Scientist: The target is a DNA-binding transcriptional response regulator from Pseudomonas, possibly just one domain of it.

Target sequence: MRELANAAERQTLGLEMTPPQADTQLPGHSLAARQEAFEAQCLRASLTRHKGDIKAVLNELQLPRRTLNEKMQRHALVREMFLG

Starting nanobody, numbered sequentially along the chain: QVQLVESGGGLVQAGGSLRLSCAASGFTDNNYTTHWYRQAPGKEREWVAAIDPGGGITHYADSVKGRFTISRDNAKNTVYLQMNSLKPEDTAVYYCNVYRALDDGDAAEYWGQGTQVTVSA

The two are predicted to dock like this:
Amino acid sequence: MRELANAAERQTLGLEMTPPQADTQLPGHSLAARQEAFEAQCLRASLTRHKGDIKAVLNELQLPRRTLNEKMQRHALVREMFLG
Amino acid sequence: QVQLVESGGGLVQAGGSLRLSCAASGFTDNNYTTHWYRQAPGKEREWVAAIDPGGGITHYADSVKGRFTISRDNAKNTVYLQMNSLKPEDTAVYYCNVYRALDDGDAAEYWGQGTQVTVSA
């Protein structure tokens, strides 16, 4: 017998298309909200991998410095969070 | 001119709580990220918590997760740090920091003067 919180499982099929956030869950399930959540996850992963080395993050993500600064502000990220 | 003023520090026994405030003035809007840092005597300054301009995204250092909560009231231009279940190792000067990306691609960073938190055993 399958465990049948199945109404919740069917409702969460849309949620399963959204990657889970490790630190912060963005509100809503809209496409825009999911895109913001995925962007934040990518930034965090790159910052963690490179231990806050901004130049390495810029190269990995193929972003101009200005764009990275704006995205970091929007997601409340600073290099000091990731110094390893 | 931009000013950040921290308040709410003090002496508290272990297990107790304090709420720090960071009042910001001189900004033309609320489009800035606010961080709390702390520095214990003889140690390097460490990052503690962050909150985005809208107040919906927060981050915490592992050492304070579950005990500290950052929030902001943009009507008052004030960011708060609620510190619960305080431990002696939380003793430090706590600093408010504002980070703001600028239109020209640079960033501006502002610091308050700090407020002392002392947690006794």
């Amino acid at each position: 017998m399958r465990e049948l919180a199945n109404a919740a499982e069917r409702q969460t099929l849309g949620l399963e298309m959204t990657p889970p956030q490790a630190d912060t869950q963005l509100p809503g399930h809209s496409l825009a909200a999911r895109q913001e959540a995925f962007e934040a996850q990518c930034l965090r992963a790159s910052l963690t991998r490179h231990k806050g080395d901004i130049k390495a993050v810029l190269n990995e993500l193929q972003l101009p410095r200005r764009t990275l600064n704006e995205k970091m502000q929007r997601h409340a990220l600073v290099r000091e969070m990731f110094l390893g | 001119q931009v000013q950040l003023v921290e308040s709410g520090g003090g002496l508290v026994q272990a297990g107790g709580s304090l709420r720090l405030s960071c009042a910001a003035s001189g900004f033309t809007d609320n489009n800035y990220t606010t961080h709390w840092y702390r520095q214990a005597p003889g140690k390097e300054r460490e990052w503690v918590a962050a909150i985005d301009p809208g107040g919906g995204i927060t981050h915490y250092a592992d050492s304070v997760k579950g005990r500290f909560t950052i929030s902001r009231d943009n009507a008052k231009n004030t960011v708060y740090l609620q510190m619960n279940s305080l431990k002696p190792e939380d003793t430090a000067v706590y600093y408010c920091n504002v980070y703001r990306a600028l239109d020209d691609g640079d960033a501006a960073e502002y610091w308050g003067q700090g407020t002392q938190v002392t947690v006794s055993a």

Colleague: All structures and effects here come from a prediction model rather than measurement, so real binding may differ.

Scientist: What does D52S, in the binder's CDR2, do?

Colleague: It is predicted to strengthen binding, and this mutant becomes the parent sequence. Aspartate and serine both only graze the target's Arg74 and Ala76, so the contacts don't explain the gain. A neutral side chain may be easier to accommodate at this edge, even with an arginine nearby.

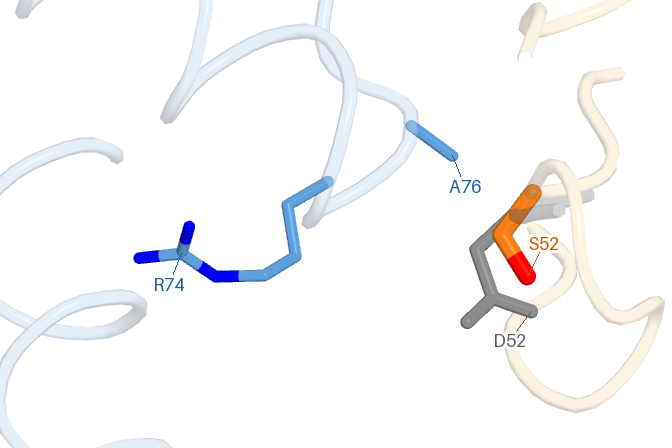
D52S beside the target's Arg74 and Ala76, with the old side chain gray, the new one orange and target residues blue. These views use one predicted model apiece and draw its polar contacts as dashes; the text follows the consensus of the predictions, so the two can differ.

Scientist: And N31D, in CDR1?

Colleague: Predicted binding is about the same, so the parent sequence stays. Asn31 hydrogen-bonds to the target's Gln73. Aspartate, similar in shape, does too and adds a bond from its own backbone, without apparent benefit.

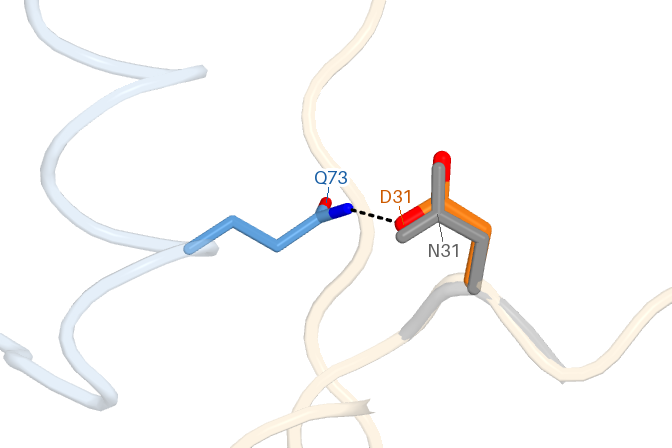
N31D with the target's Gln73.

Scientist: What about N31Y+G105S, in CDR1 and CDR3?

Colleague: The pair is expected to hurt and is dropped. The binder shifts on the target. Tyr31 rests against the target's Gln73 and bonds to it through its backbone, but the side-chain bond is gone. Gly105 had a backbone hydrogen bond to the target's Asn69, whereas Ser105 merely brushes Arg65. The loop may need glycine's flexibility, though either edit could be responsible.

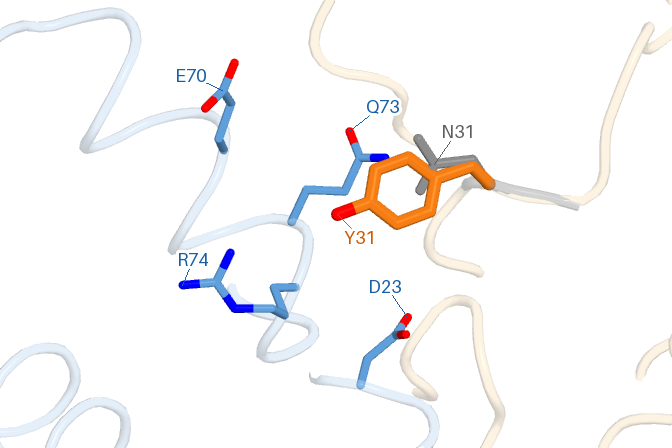
N31Y, with the old binder laid onto the new pose, near the target's Asp23, Glu70, Gln73 and Arg74.

Scientist: How does T33S fare, in CDR1?

Colleague: That mutant is expected to be a much stronger binder, and it takes over as the parent sequence. Serine keeps threonine's contact with the target's Ala76 but loses its hydrogen bond to the backbone of Gln73. Meanwhile the binder's His35 reaches Ala76, and its Pro53 settles against Gln73 and Arg74. Removing one methyl group probably lets the surfaces fit more closely, which would outweigh the lost bond.

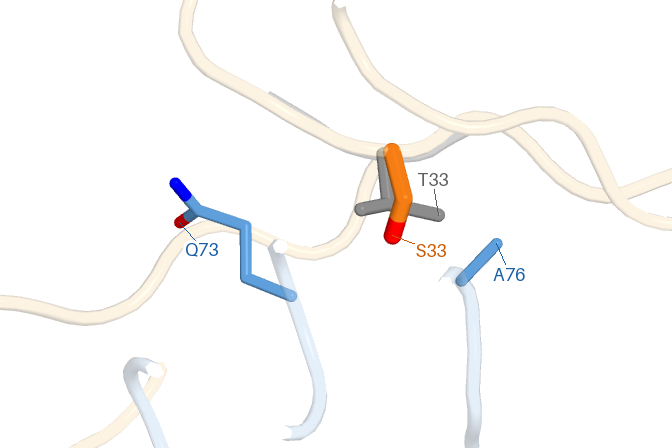
T33S with the target's Gln73 and Ala76.

Scientist: What happens with R100K+D104S, both in CDR3?

Colleague: Together they are predicted to improve binding, and both are carried forward. Lys100, like the arginine before it, hardly touches the target's Gln73. Asp104 had no steady contact, while Ser104 skims the target's Arg66. The clearest change is next door, where the backbone of the binder's Asp103 gains a hydrogen bond to Arg66. The loop may sit better, but neither edit can be credited alone.

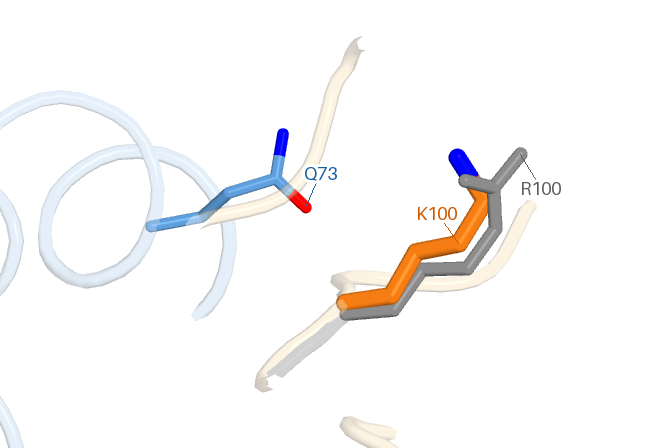
R100K with the target's Gln73.

Scientist: Back in CDR2, what does S52N do?

Colleague: It makes little difference to predicted binding, so Ser52 stays. Asparagine reaches further, hydrogen-bonding to the backbone of the target's Arg74 and leaning on Ala76. However, the binder's Pro53 loses its contact with Arg74, so the gains and the loss may cancel.

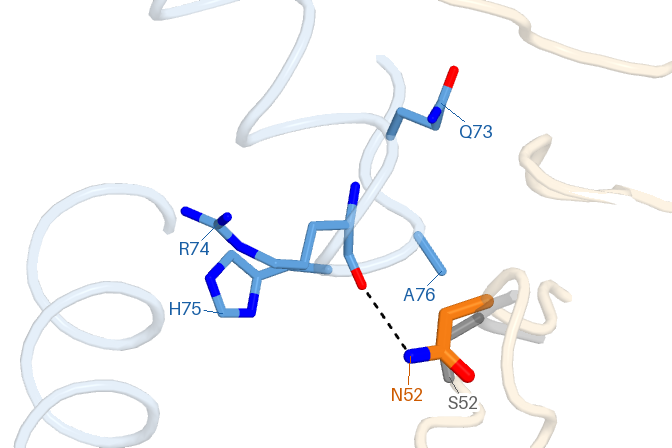
S52N with the target's Gln73, Arg74, His75 and Ala76.

Scientist: And H35W, in CDR1?

Colleague: By the model, this mutant is far less likely to bind, and it is discarded. His35 lies against Ala76 and Val78 in a loop of the target. With tryptophan, the binder adopts a different pose and the new side chain meets the target's Phe82 instead. The double ring is probably too large for the space histidine fills.

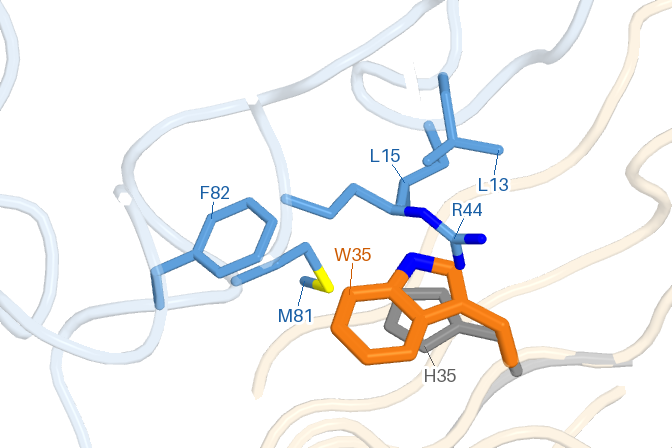
H35W, with the old binder laid onto the new pose, near the target's Leu13, Leu15, Arg44, Met81 and Phe82.

Scientist: What about D106S, in CDR3?

Colleague: Binding is predicted to hold steady, and the edit isn't kept. Either side chain makes only glancing contact with the target's Asn69, which suggests the negative charge contributes little here.

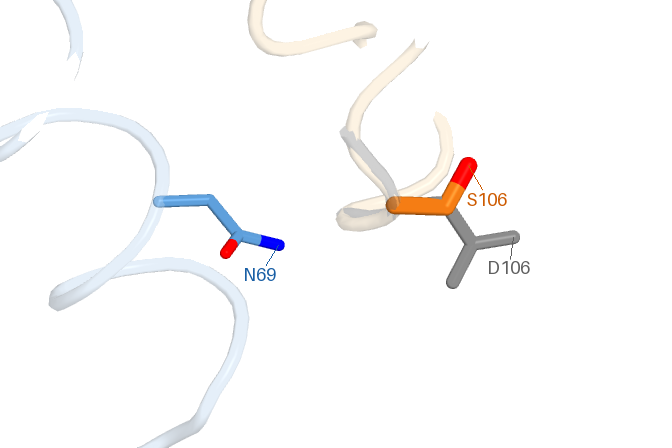
D106S with the target's Asn69.

Scientist: How does N31D+Y99F compare, across CDR1 and CDR3?

Colleague: It is expected to bind about as well as the parent sequence, which stays. By now Asn31 bonds to the target's Gln73 through both backbone and side chain, and aspartate does the same. Phe99 lacks the hydroxyl that let tyrosine bond to the target's Asn69, but its ring still lies against Met72, Gln73 and Val78. That packing may be what counts.

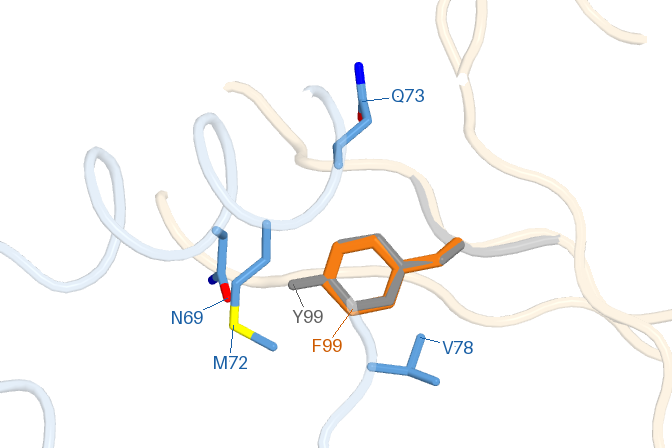
Y99F, with the old binder laid onto the new pose, among the target's Asn69, Met72, Gln73 and Val78.

Scientist: And D106A?

Colleague: No real change in binding is expected, so Asp106 remains. Alanine just grazes the target's Asn69, as aspartate does. The binder's Tyr99 loses its hydrogen bond to Asn69, another sign that this bond may be dispensable.

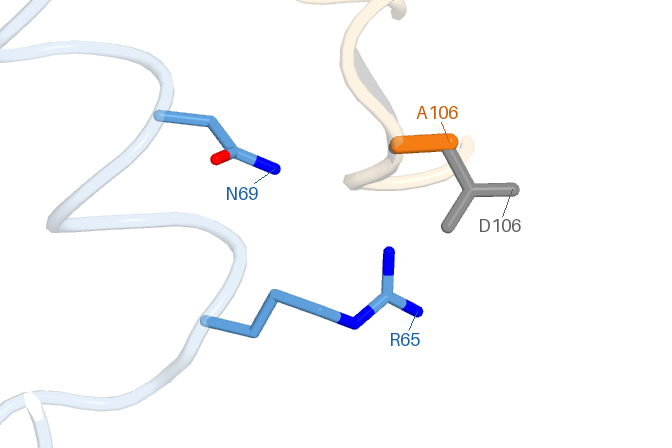
D106A with the target's Arg65 and Asn69.

Scientist: What does N31I do?

Colleague: Predicted binding stays roughly level, and the parent sequence is unchanged. Both hydrogen bonds to the target's Gln73 disappear, and the nonpolar isoleucine scarcely touches it. Those bonds seem to be worth little, perhaps because water can satisfy the same groups.

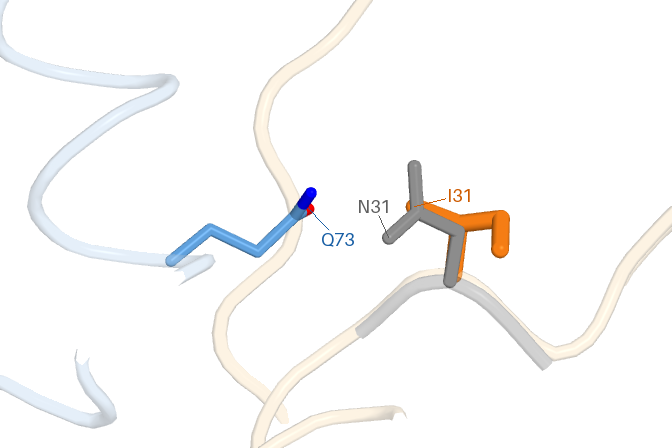
N31I with the target's Gln73.

Scientist: What about A101G, in CDR3?

Colleague: It is predicted to impair binding severely and is set aside. Ala101 nestles against Asn69, Glu70 and Gln73 on a target helix, and its backbone bonds to Gln73. Glycine holds no steady contact. The binder's Tyr99 picks up a backbone bond to Gln73, but its Asn31 loses both bonds to that residue and its His35 leaves Ala76. Alanine's methyl probably both fills a small space and steadies the loop.

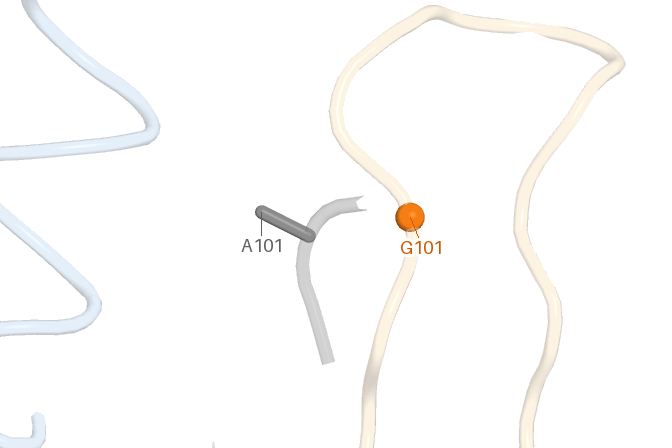
A101G, with the old binder laid onto the new pose and no target residue close enough to be drawn.

Scientist: And Y99F by itself?

Colleague: The model has it about as likely to bind as the parent sequence, so Tyr99 stays. Again the bond to the target's Asn69 goes while the ring keeps Met72, Gln73 and Val78. With no second edit to mask a cost, the hydroxyl looks optional.

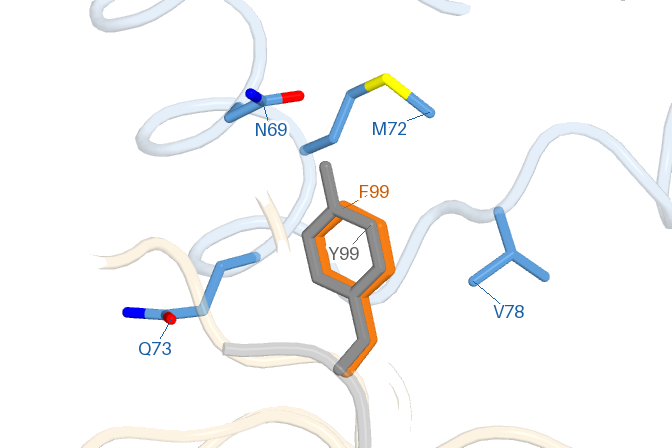
Y99F with the target's Asn69, Met72, Gln73 and Val78.

Scientist: How does S33V fare?

Colleague: A much weaker binder is expected, and Ser33 is retained. Valine touches the target's Gln73 as well as Ala76, but other binder residues lose out: His35 parts from Ala76, Pro53 from Arg74, and Tyr99 from Met72. Valine branches close to the backbone, as threonine does, and both fare far worse than serine. That bulk probably props the surfaces apart.

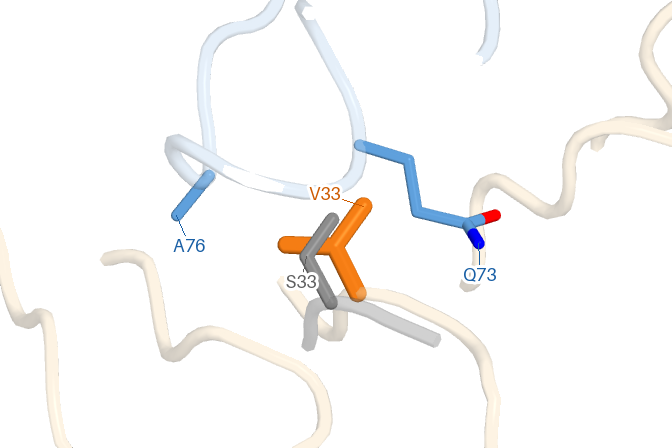
S33V with the target's Gln73 and Ala76.

Scientist: What happens with Y99E?

Colleague: The edit is predicted to weaken binding sharply, so it isn't adopted. Of tyrosine's partners on the target, glutamate keeps only Val78, losing Asn69, Met72 and Gln73. The binder's Ala101 also stops packing against Gln73. A charged, flexible side chain seems a poor substitute for a flat ring on this partly hydrophobic patch.

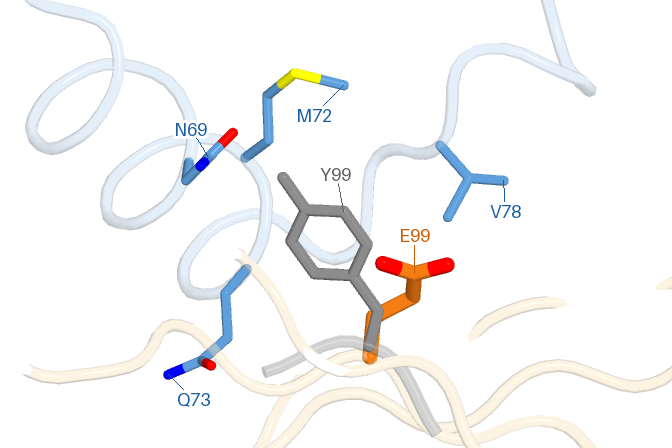
Y99E with the target's Asn69, Met72, Gln73 and Val78.

Scientist: And S52K+S104G, in CDR2 and CDR3?

Colleague: They are expected to hurt a great deal, and neither is kept. Lys52 only brushes the target's Arg74, His75 and Ala76, while Gly104 gives up serine's light touch on Arg66. Elsewhere, the binder's Ile57 comes off His75, and its framework Tyr37 loses a hydrogen bond to the target's Glu80. Lysine may be repelled by Arg74, or glycine may loosen CDR3, but this mutant can't separate the two.

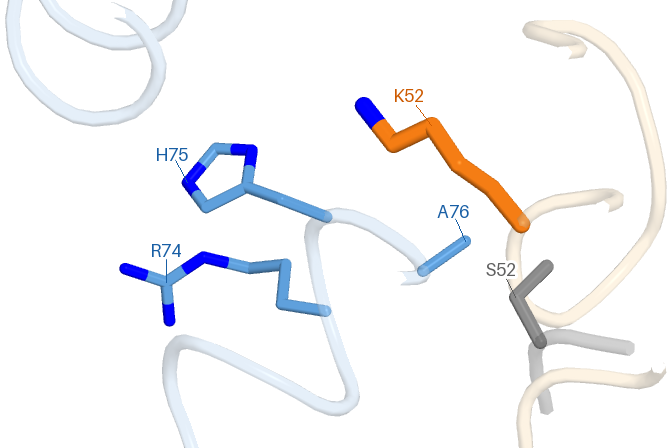
S52K with the target's Arg74, His75 and Ala76.

Scientist: What about Y99T+S104W, both in CDR3?

Colleague: The model makes binding far less likely, so the parent sequence stands. The pose shifts, Thr99 retains just a faint contact with the target's Gln73, and Trp104 finds no steady partner. The binder's His35, Pro53 and Ala101 lose packing against Ala76, Arg74 and Gln73, respectively. Losing the ring at 99 is a plausible cause, given Y99E, though the tryptophan may contribute.

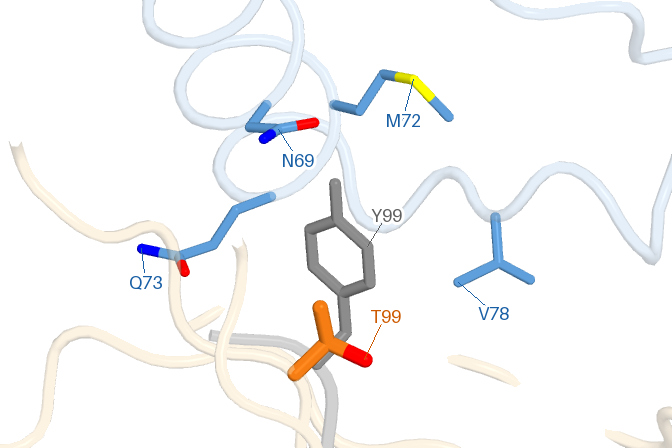
Y99T with the target's Asn69, Met72, Gln73 and Val78.

Scientist: And N31D alone, on the current parent sequence?

Colleague: It is expected neither to help nor to hurt, and Asn31 stays. Aspartate reproduces both hydrogen bonds to the target's Gln73, and its charge brings no evident advantage.

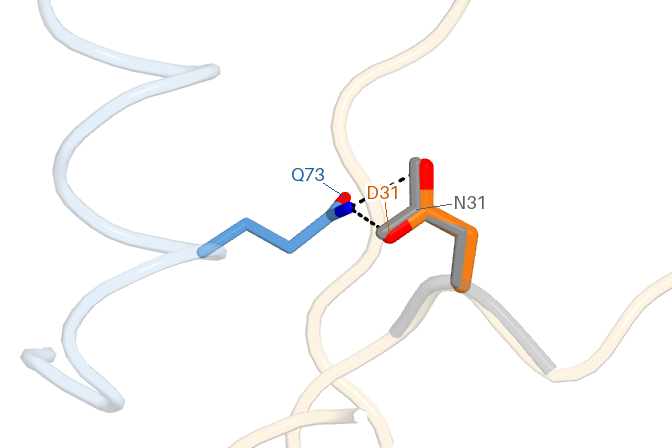
N31D with the target's Gln73.

Scientist: Which design is best overall?

Colleague: The one carrying D52S+T33S+R100K+D104S. It is predicted to bind far more strongly than the starting nanobody, and its modelled interface is a confident one.

Final sequence: QVQLVESGGGLVQAGGSLRLSCAASGFTDNNYSTHWYRQAPGKEREWVAAISPGGGITHYADSVKGRFTISRDNAKNTVYLQMNSLKPEDTAVYYCNVYKALDSGDAAEYWGQGTQVTVSA

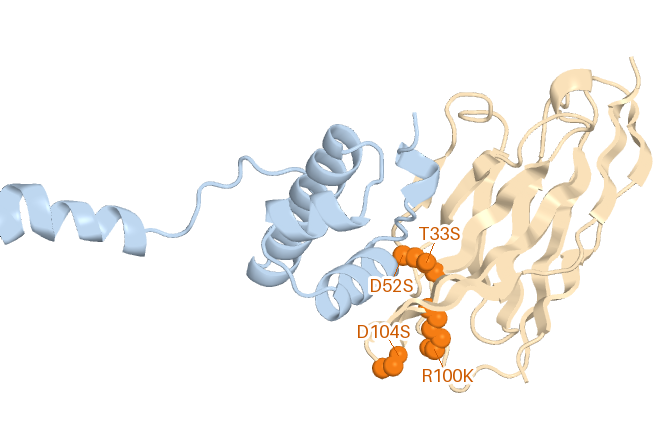
The whole final complex, with the target pale blue, the binder pale orange and side chains that differ from the start as orange spheres.

Scientist: So what does this target want from a binder?

Colleague: The predictions favor a close fit against the target's helix around Asn69 to Gln73 and the loop from Ala76 to Val78. On the binder, that means a small, unbranched serine at 33, histidine at 35, an aromatic ring at 99, either tyrosine or phenylalanine, and alanine at 101. They also favor a small neutral residue at 52, serine or asparagine, and Lys100 with Ser104 as a pair. Positions 31 and 106 tolerate several substitutions.

The binder's Tyr37 and Trp47 cover the target's Glu80, with Trp47 also reaching Met81, while its Ile57 and His59 hold His75. None of these is varied, so their preferences are unknown.

The predictions argue against branching at 33, tryptophan at 35, glycine at 101 and losing the ring at 99. N31Y+G105S and S52K+S104G are also best avoided, though the blame within each pair is uncertain. Overall, snug packing appears to matter more here than extra side-chain hydrogen bonds.